# Tuning a minibinder against a DUF7716 domain-containing protein

The target is a DUF7716 domain-containing protein: MKTCELINFIKTSHSYPWSYAVYVPQNEALTPNLPTIALDPDDIEDDDVDEPAFAIENGYKYLLSVQTVQSICRNIEMQMKGKVPDDMYMKAFLFYMENDAYITL

The starting minibinder: SIEEQIKFLKKLRKKYKAPITLLVMEAISFLTRVLSGEPITEQRLKNFEQALEEIPKEIPKQEKENGGKKNQ

Here is the predicted structure of the unmutated complex.
């Protein structure tokens, strides 16, 4: 399994299947360099297993859907009319995580 | 109980595919945060209630496909 930094995942979220879920390490702050992985929740085959094996084995937890990250990206890109700096991607993402709503510029 | 609701939602997650699985995972996440004592905003509660309205209330009955009958 291959992780990438949270900021890079956010900026490239359109390249991931919308039906995947995003996982990050438990009990760590949502910083731009946080290890991040997208996993298919439909790959949880055993009824006794609640999370993908990688997440259990490495202490990762579900954060949100890839679809939602893609929506956050589309929203901030529309408001800024295209090019978006990394810090604005992070700001939009963190605002959504804290408020369950899109940032308004 | 919240724990029983989480257990039921986990069964639903395994019986459905996206987009329903995504709604179910958000509902599980919400309830898990409630159990941990995290503050819950009014907006988060409304989003959870809306998600529950869209989630099927029953585990679907799956019929085994008759794959052996097809000659293809």
């Amino acid at each position: 399994m291959k992780t990438c930094e949270l900021i890079n995942f956010i900026k490239t979220s359109h390249s991931y299947p919308w039906s995947y879920a995003v996982y990050v390490p438990q009990n760590e702050a949502l910083t731009p360099n946080l290890p991040t992985i997208a996993l298919d929740p439909d790959d949880i085959e055993d009824d006794d297993v609640d999370e993908p094996a990688f997440a259990i084995e490495n202490g990762y937890k579900y954060l949100l859907s890839v679809q939602t990250v893609q929506s956050i990206c589309r929203n901030i890109e529309m408001q800024m009319k295209g090019k978006v700096p990394d810090d604005m991607y992070m700001k939009a993402f963190l605002f959504y995580m804290e408020n369950d709503a899109y940032i308004t510029l | 109980s919240i724990e029983e609701q989480i257990k039921f939602l986990k069964k639903l997650r395994k019986k459905y595919k996206a987009p329903i699985t995504l709604l179910v995972m958000e509902a599980i996440s919400f309830l898990t945060r409630v159990l941990s004592g995290e503050p819950i905003t009014e907006q988060r509660l409304k989003n959870f209630e809306q998600a529950l309205e869209e989630i099927p209330k029953e585990i679907p009955k799956q019929e085994k496909e008759n794959g052996g009958k097809k000659n293809q």

Every structure and binding effect described here is a computer prediction, not a measurement.

## Binder helices 1 and 2 and the target's loops

Would T21→S with S36→E hurt how this binder sticks to the target?

Result: No, the pair is predicted to help. In binder helix 2, T21 only grazes target D42, whereas S21 hydrogen-bonds to it, perhaps because the hydroxyl turns more freely without threonine's methyl group. Position 36 makes no lasting contact either way. Elsewhere, binder R33 gains a hydrogen bond to the target's M97 backbone, while binder E26 loses one to target Y62. Neither mutation is tested alone, and both enter the template, the running best on which each new candidate is built.

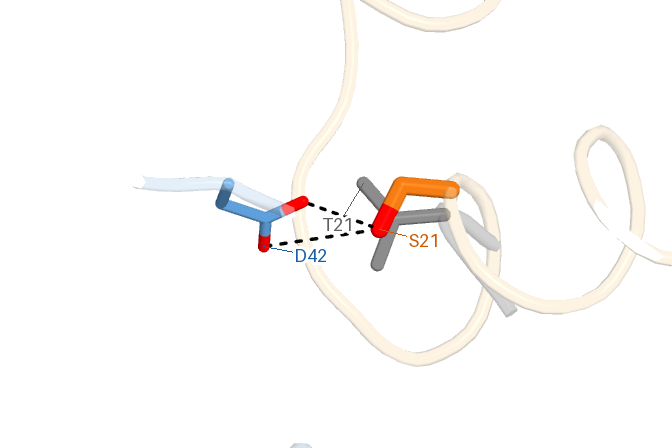
T21→S beside target D42, with the old side chain in gray, the new one in orange and the target in blue. Dashes in these pictures mark polar contacts in a single prediction; the text counts only contacts that most of the models share.

How would binding shift if the binder took on K10→Y and R13→L?

Result: It would likely weaken sharply. In the template's helix 1, K10 forms a salt bridge with target D50, and R13 hydrogen-bonds to the target backbone at P41 and D50. The candidate has no reliable placement on the target, plausibly because it removes two positive charges facing an acidic loop.

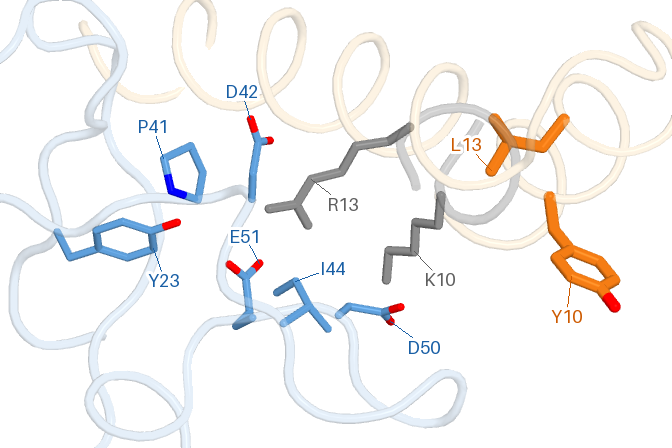
K10→Y and R13→L, overlaid on the template's pose near target P41, D50 and E51.

Would dropping K14→F with E26→I from the panel mean missing a better binder?

Result: No, predicted binding declines steeply. Binder K14 hydrogen-bonds to the target backbone at D47 and V49 and pairs with target D50, none of which a phenylalanine side chain can do. Binder E26 only brushes the target, so the lost lysine is the likelier reason that no convincing complex emerges.

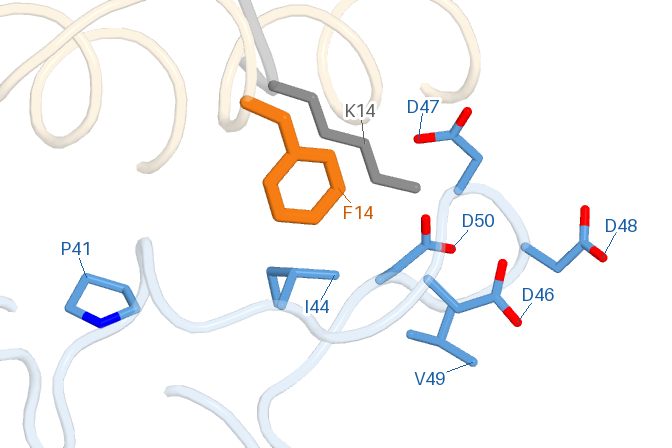
K14→F, overlaid on the template's pose near target D47, V49 and D50.

Is complex formation favoured or disfavoured by A18→Q with S29→I?

Result: Strongly disfavoured in the prediction. A18, in the binder loop before helix 2, rests against target W18 and S19 while its backbone hydrogen-bonds to target D42. Binder S29 lies against target Y62. Either larger replacement could crowd a close fit, but the candidate's placement is too uncertain to show this.

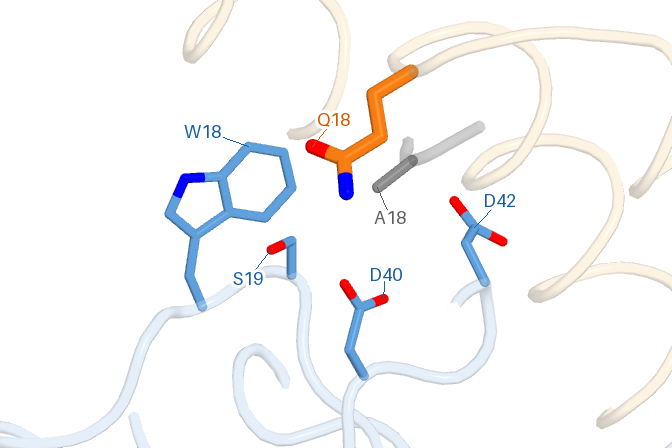
A18→Q beside target W18, S19 and D42.

What do R13→M, K14→A and S21→D together do to binding?

Result: They greatly weaken predicted binding. The first two remove side chains that hold the backbone of the target's acidic loop. The third replaces the hydroxyl bonded to target D42 with a negative charge. Lost attraction and added repulsion may both explain why the candidate finds no clear position.

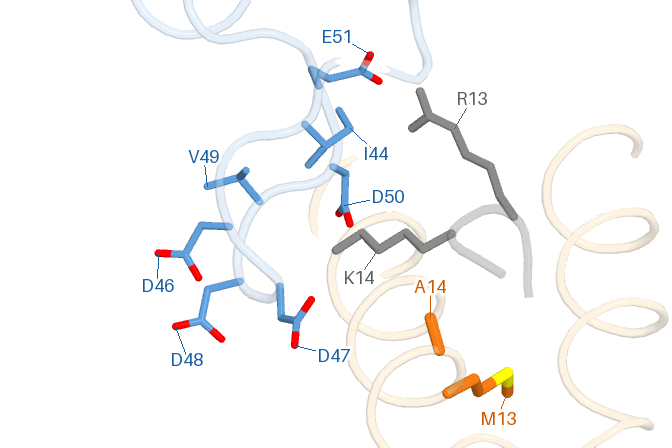
R13→M and K14→A, overlaid on the template's pose near target D47, V49 and D50.

Would R13→V, A18→L and P19→D hurt the binder's hold on the target?

Result: Yes, they are predicted to hurt badly. Valine cannot make binder R13's hydrogen bonds, and leucine adds bulk where binder A18 meets target W18 and S19. Early in helix 2, aspartate replaces a proline ring that lies against target W18. No dependable arrangement emerges, and the three effects cannot be separated.

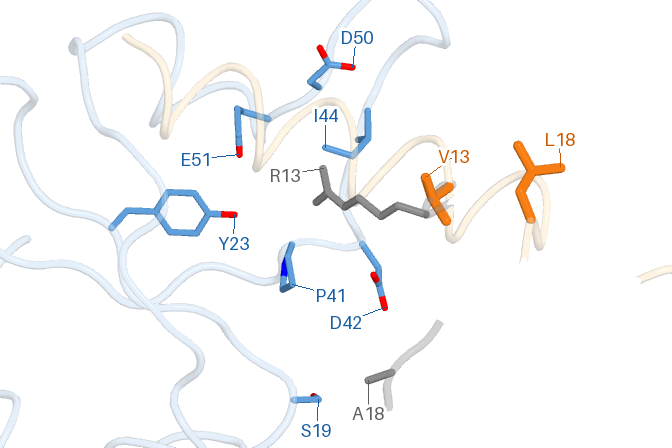
R13→V and A18→L, overlaid on the template's pose near target S19, P41, D42 and D50.

How would binding shift with K14→F and L22→F?

Result: It would probably become much weaker. The polar contacts of binder K14 are again removed. Binder L22, in helix 2, nestles against target W18, S19 and S65, where a rigid aromatic ring may not fit. The modelled complex is unreliable, and since K14→F appears in an earlier setback, the ring's own cost is unknown.

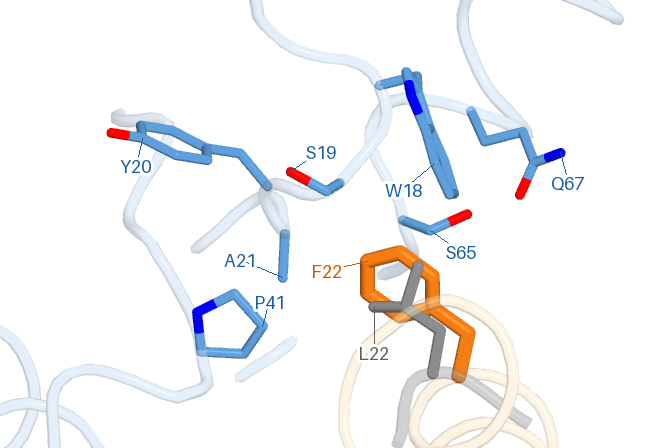
L22→F beside target W18, S19 and S65.

## Binder helices 2 and 3, from target Y62 to D100

Would leaving out S29→D mean missing a better binder?

Result: Yes, it is predicted to bind better. Serine and aspartate both lie against target Y62 from this helix 2 position, and binder R33 loses its hydrogen bond to the target's M97 backbone. The contacts do not explain the gain, but it belongs to this single mutation, which joins the template.

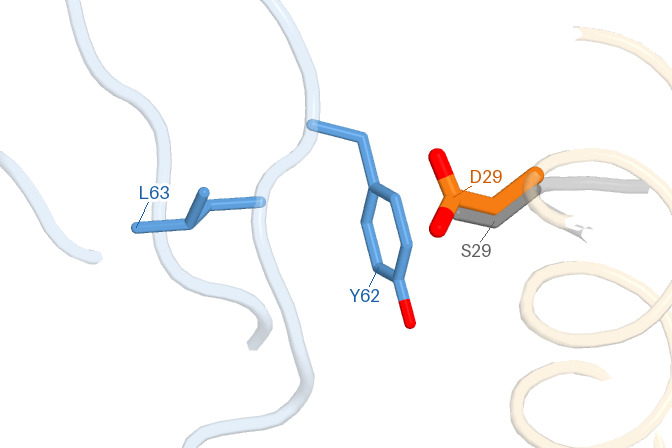
S29→D beside target Y62 and L63.

Do L22→I and R33→H favour or disfavour complex formation?

Result: They are expected to disfavour it heavily. Binder R33 now only skims target L63 and M97, while binder L22 sits against target W18, S19 and S65. Isoleucine branches closer to the backbone than leucine, so shape may matter here as well as hydrophobicity. With two mutations and no trustworthy placement, that remains an inference.

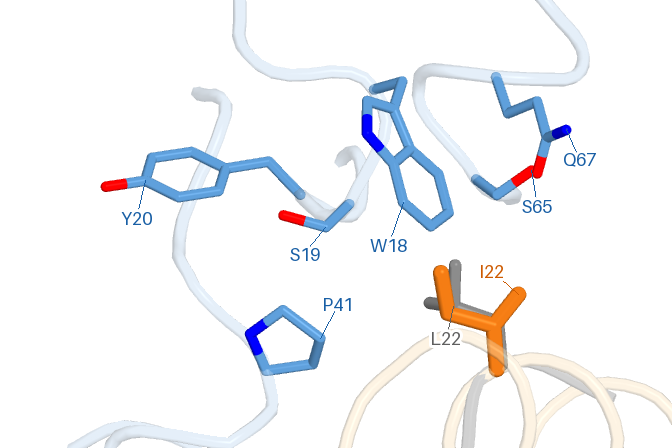
L22→I beside target W18, S19 and S65.

What does E26→K with Q50→K do to binding?

Result: It greatly strengthens predicted binding. Binder E26 hardly reaches target Y62 and T68, but K26 forms a salt bridge with target D100. Binder N47 also settles against that aspartate, and binder R33 regains its bond to target M97. Position 50, in helix 3, has no stable contact before or after, though both mutations add positive charge that may suit this acidic surface. Both enter the template.

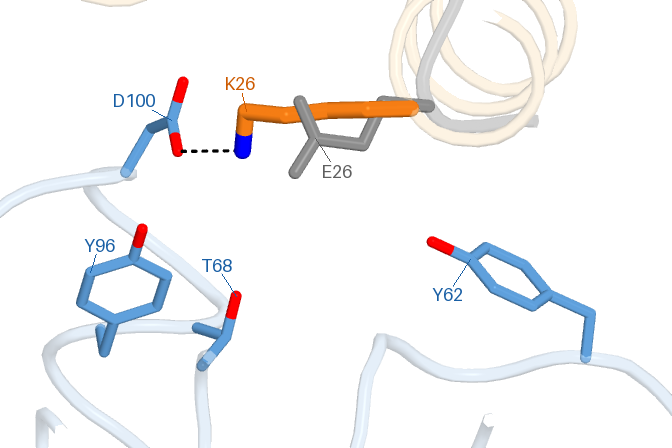
E26→K among target Y62, T68, Y96 and D100.

Would L22→Q with M25→Q hurt how the binder sticks?

Result: Yes, a large loss is predicted. Binder Q22 keeps the leucine's contact with target W18 but loses S19 and S65. Binder Q25 keeps target Y62 but loses P41. The salt bridge from binder K26 to target D100 also disappears. Polar amides appear to be poor substitutes for the hydrophobic centre of helix 2.

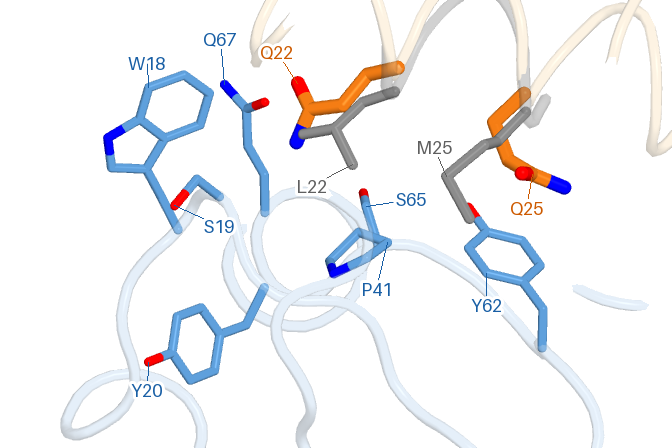
L22→Q and M25→Q among target W18, S19, P41, Y62 and S65.

How would binding shift if the binder took on R44→Y?

Result: It would likely weaken a great deal. R44, in helix 3, only lightly touches target E98, N99 and D100, whereas Y44 lies against D100. Closer contact is therefore no guarantee of improvement. Arginine's charge may attract this acidic patch even without a persistent salt bridge.

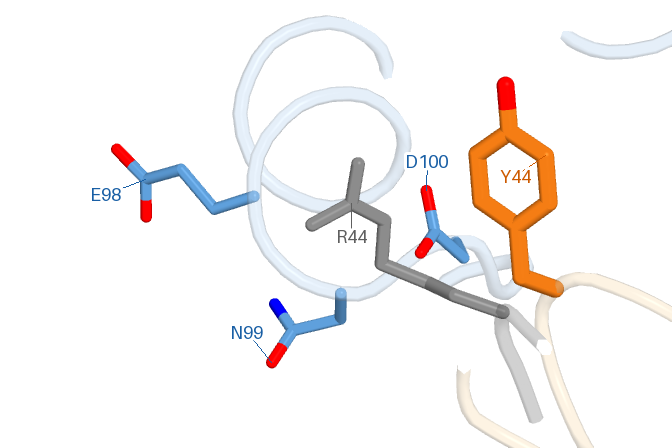
R44→Y beside target E98, N99 and D100.

Would passing over the candidate with D29→A, E38→L and L45→K mean missing a better binder?

Result: Yes, its computed binding is stronger. Binder A29 touches target Y62 less than aspartate does, and binder positions 38, in a loop, and 45, in helix 3, make no lasting contact before or after. Binder R44 now rests on target D100, while binder K26 and R33 lose their bonds to the target. Removing two acids and adding a lysine may improve the overall charge match, though no mutation can be credited alone. All three join the template.

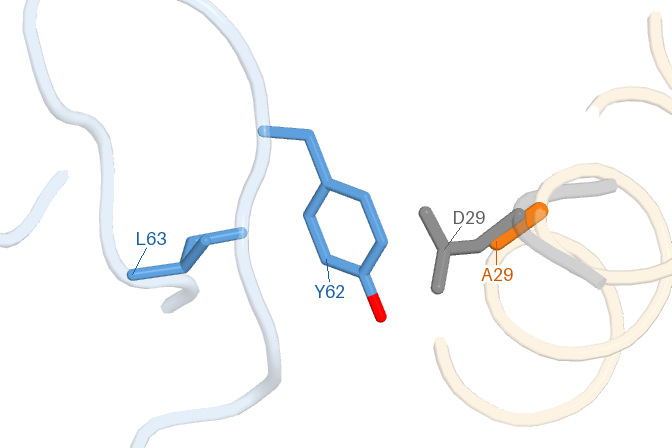
D29→A beside target Y62 and L63.

Is complex formation favoured or disfavoured by M25→Q with A29→M?

Result: Disfavoured, according to the prediction. Binder M29 makes fuller contact with target Y62 than alanine does, but Q25 again gives up target P41. Binder R13 loses its bond to that proline's backbone and its salt bridge with target E51, and binder L22 leaves target S19. A new hydrogen bond from binder K14 to the target's D46 backbone apparently does not compensate.

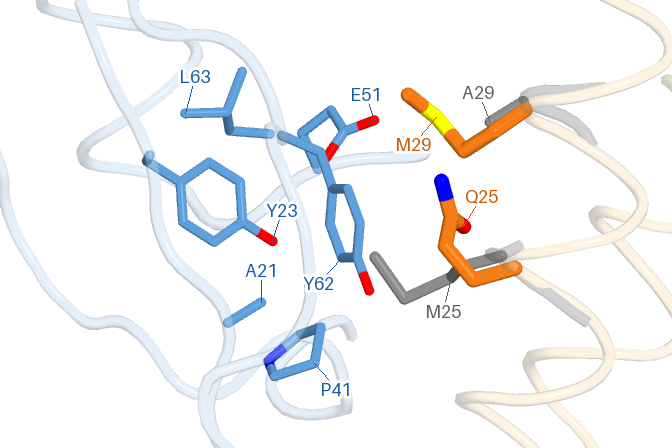
M25→Q and A29→M among target P41, E51, Y62 and L63.

## The charged flanks and the helix between them

What does R13→Q do to binding?

Result: It severely weakens predicted binding. Binder R13 hydrogen-bonds to the target backbone at P41 and D50 and pairs with target E51. Glutamine can donate hydrogen bonds too, but it is shorter and neutral, and the candidate has no well-defined placement. This lone mutation suggests that the site needs arginine's reach, its charge or both.

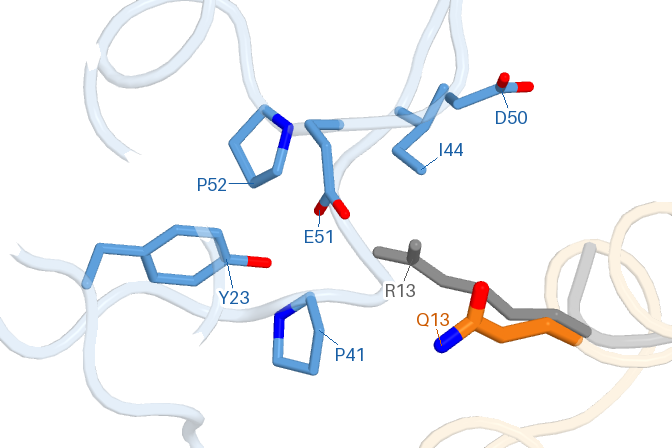
R13→Q, overlaid on the template's pose near target P41, D50 and E51.

Would R44→D hurt the binder's grip?

Result: Yes, it is predicted to hurt greatly. In the current template, R44 hydrogen-bonds to the target backbone at M97 and E98 and rests on target D100. The candidate docks differently, with binder D44 against target W18. Repulsion from the acidic patch is a plausible cause.

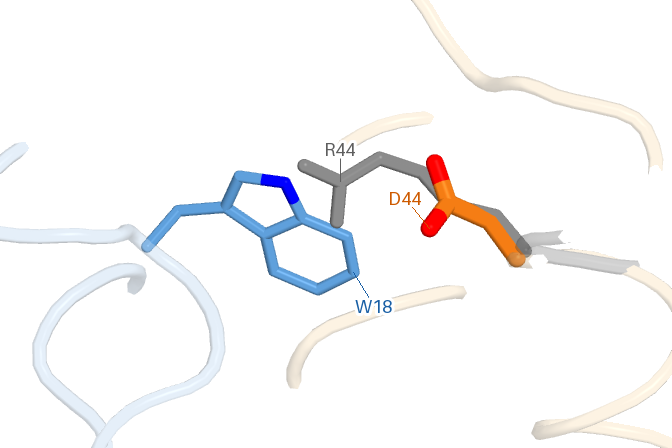
R44→D beside target W18, with the template overlaid on the new pose.

How would binding shift with R13→E, S21→R and R44→Y?

Result: It would probably fall steeply. Binder E13 puts a like charge near target D50 and E51, R21 replaces the small hydroxyl bonded to target D42 with a long side chain, and Y44 removes the arginine bonded to the target backbone. No credible complex emerges. Positions 13 and 44 are each sensitive alone, so this says little about R21.

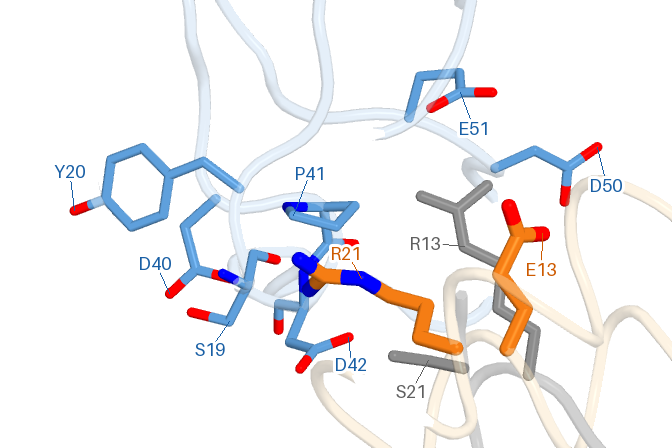
R13→E and S21→R, overlaid on the template's pose near target P41, D42, D50 and E51.

Would dropping A29→W from the panel mean missing a better binder?

Result: No, its expected binding is far weaker. Binder W29 lies against target Y62, which alanine only grazes, so the contacts alone do not explain the loss. Serine, aspartate and alanine all serve in templates, while candidates with isoleucine, methionine or tryptophan fall behind, which suggests limited room.

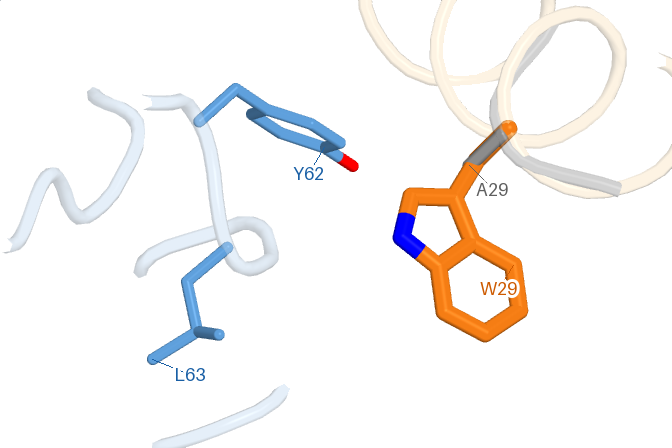
A29→W beside target Y62 and L63.

## The whole interface

The best design carries T21→S, E26→K, S29→A, S36→E, E38→L, L45→K and Q50→K. It is predicted to bind far better than the starting design, and its interface is modelled with confidence.

Its sequence: SIEEQIKFLKKLRKKYKAPISLLVMKAIAFLTRVLEGLPITEQRKKNFEKALEEIPKEIPKQEKENGGKKNQ

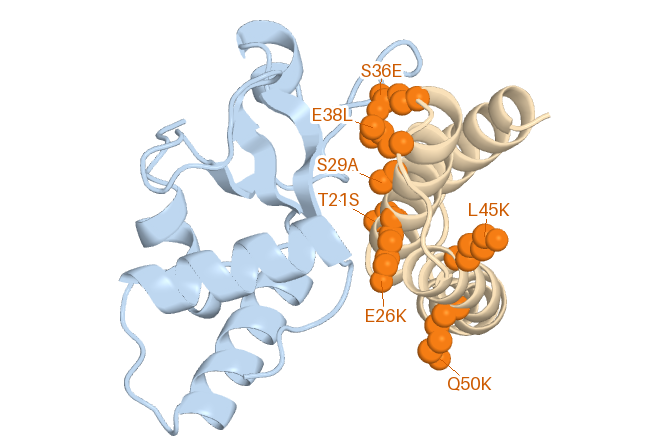
The final complex, with the target in pale blue, the binder in pale orange and side chains that differ from the start as orange spheres.

The predictions favour a binder with a hydrophobic centre between two positively charged flanks. On helix 1, K10, R13 and K14 supply long, basic side chains for the target's loop around D50 and E51, with the clearest evidence for R13. On helix 3, R44 bonds to the target backbone and joins N47 at target D100, while Q43 touches target A101.

In the centre, the predictions favour compact binder residues A18 and P19 against target W18, and a small hydroxyl at binder position 21 for target D42. Nonpolar binder residues L22 and M25 cover the target's W18, S19, P41, Y62 and S65. Binder position 29 does best when small, and extra positive charge nearby appears helpful, though it is only tested in combinations.

The changes to avoid are neutralising or reversing the basic flanks, making binder positions 22 and 25 polar, and placing a large side chain at 29. With less certainty, the predictions also argue against enlarging binder A18 or reshaping L22.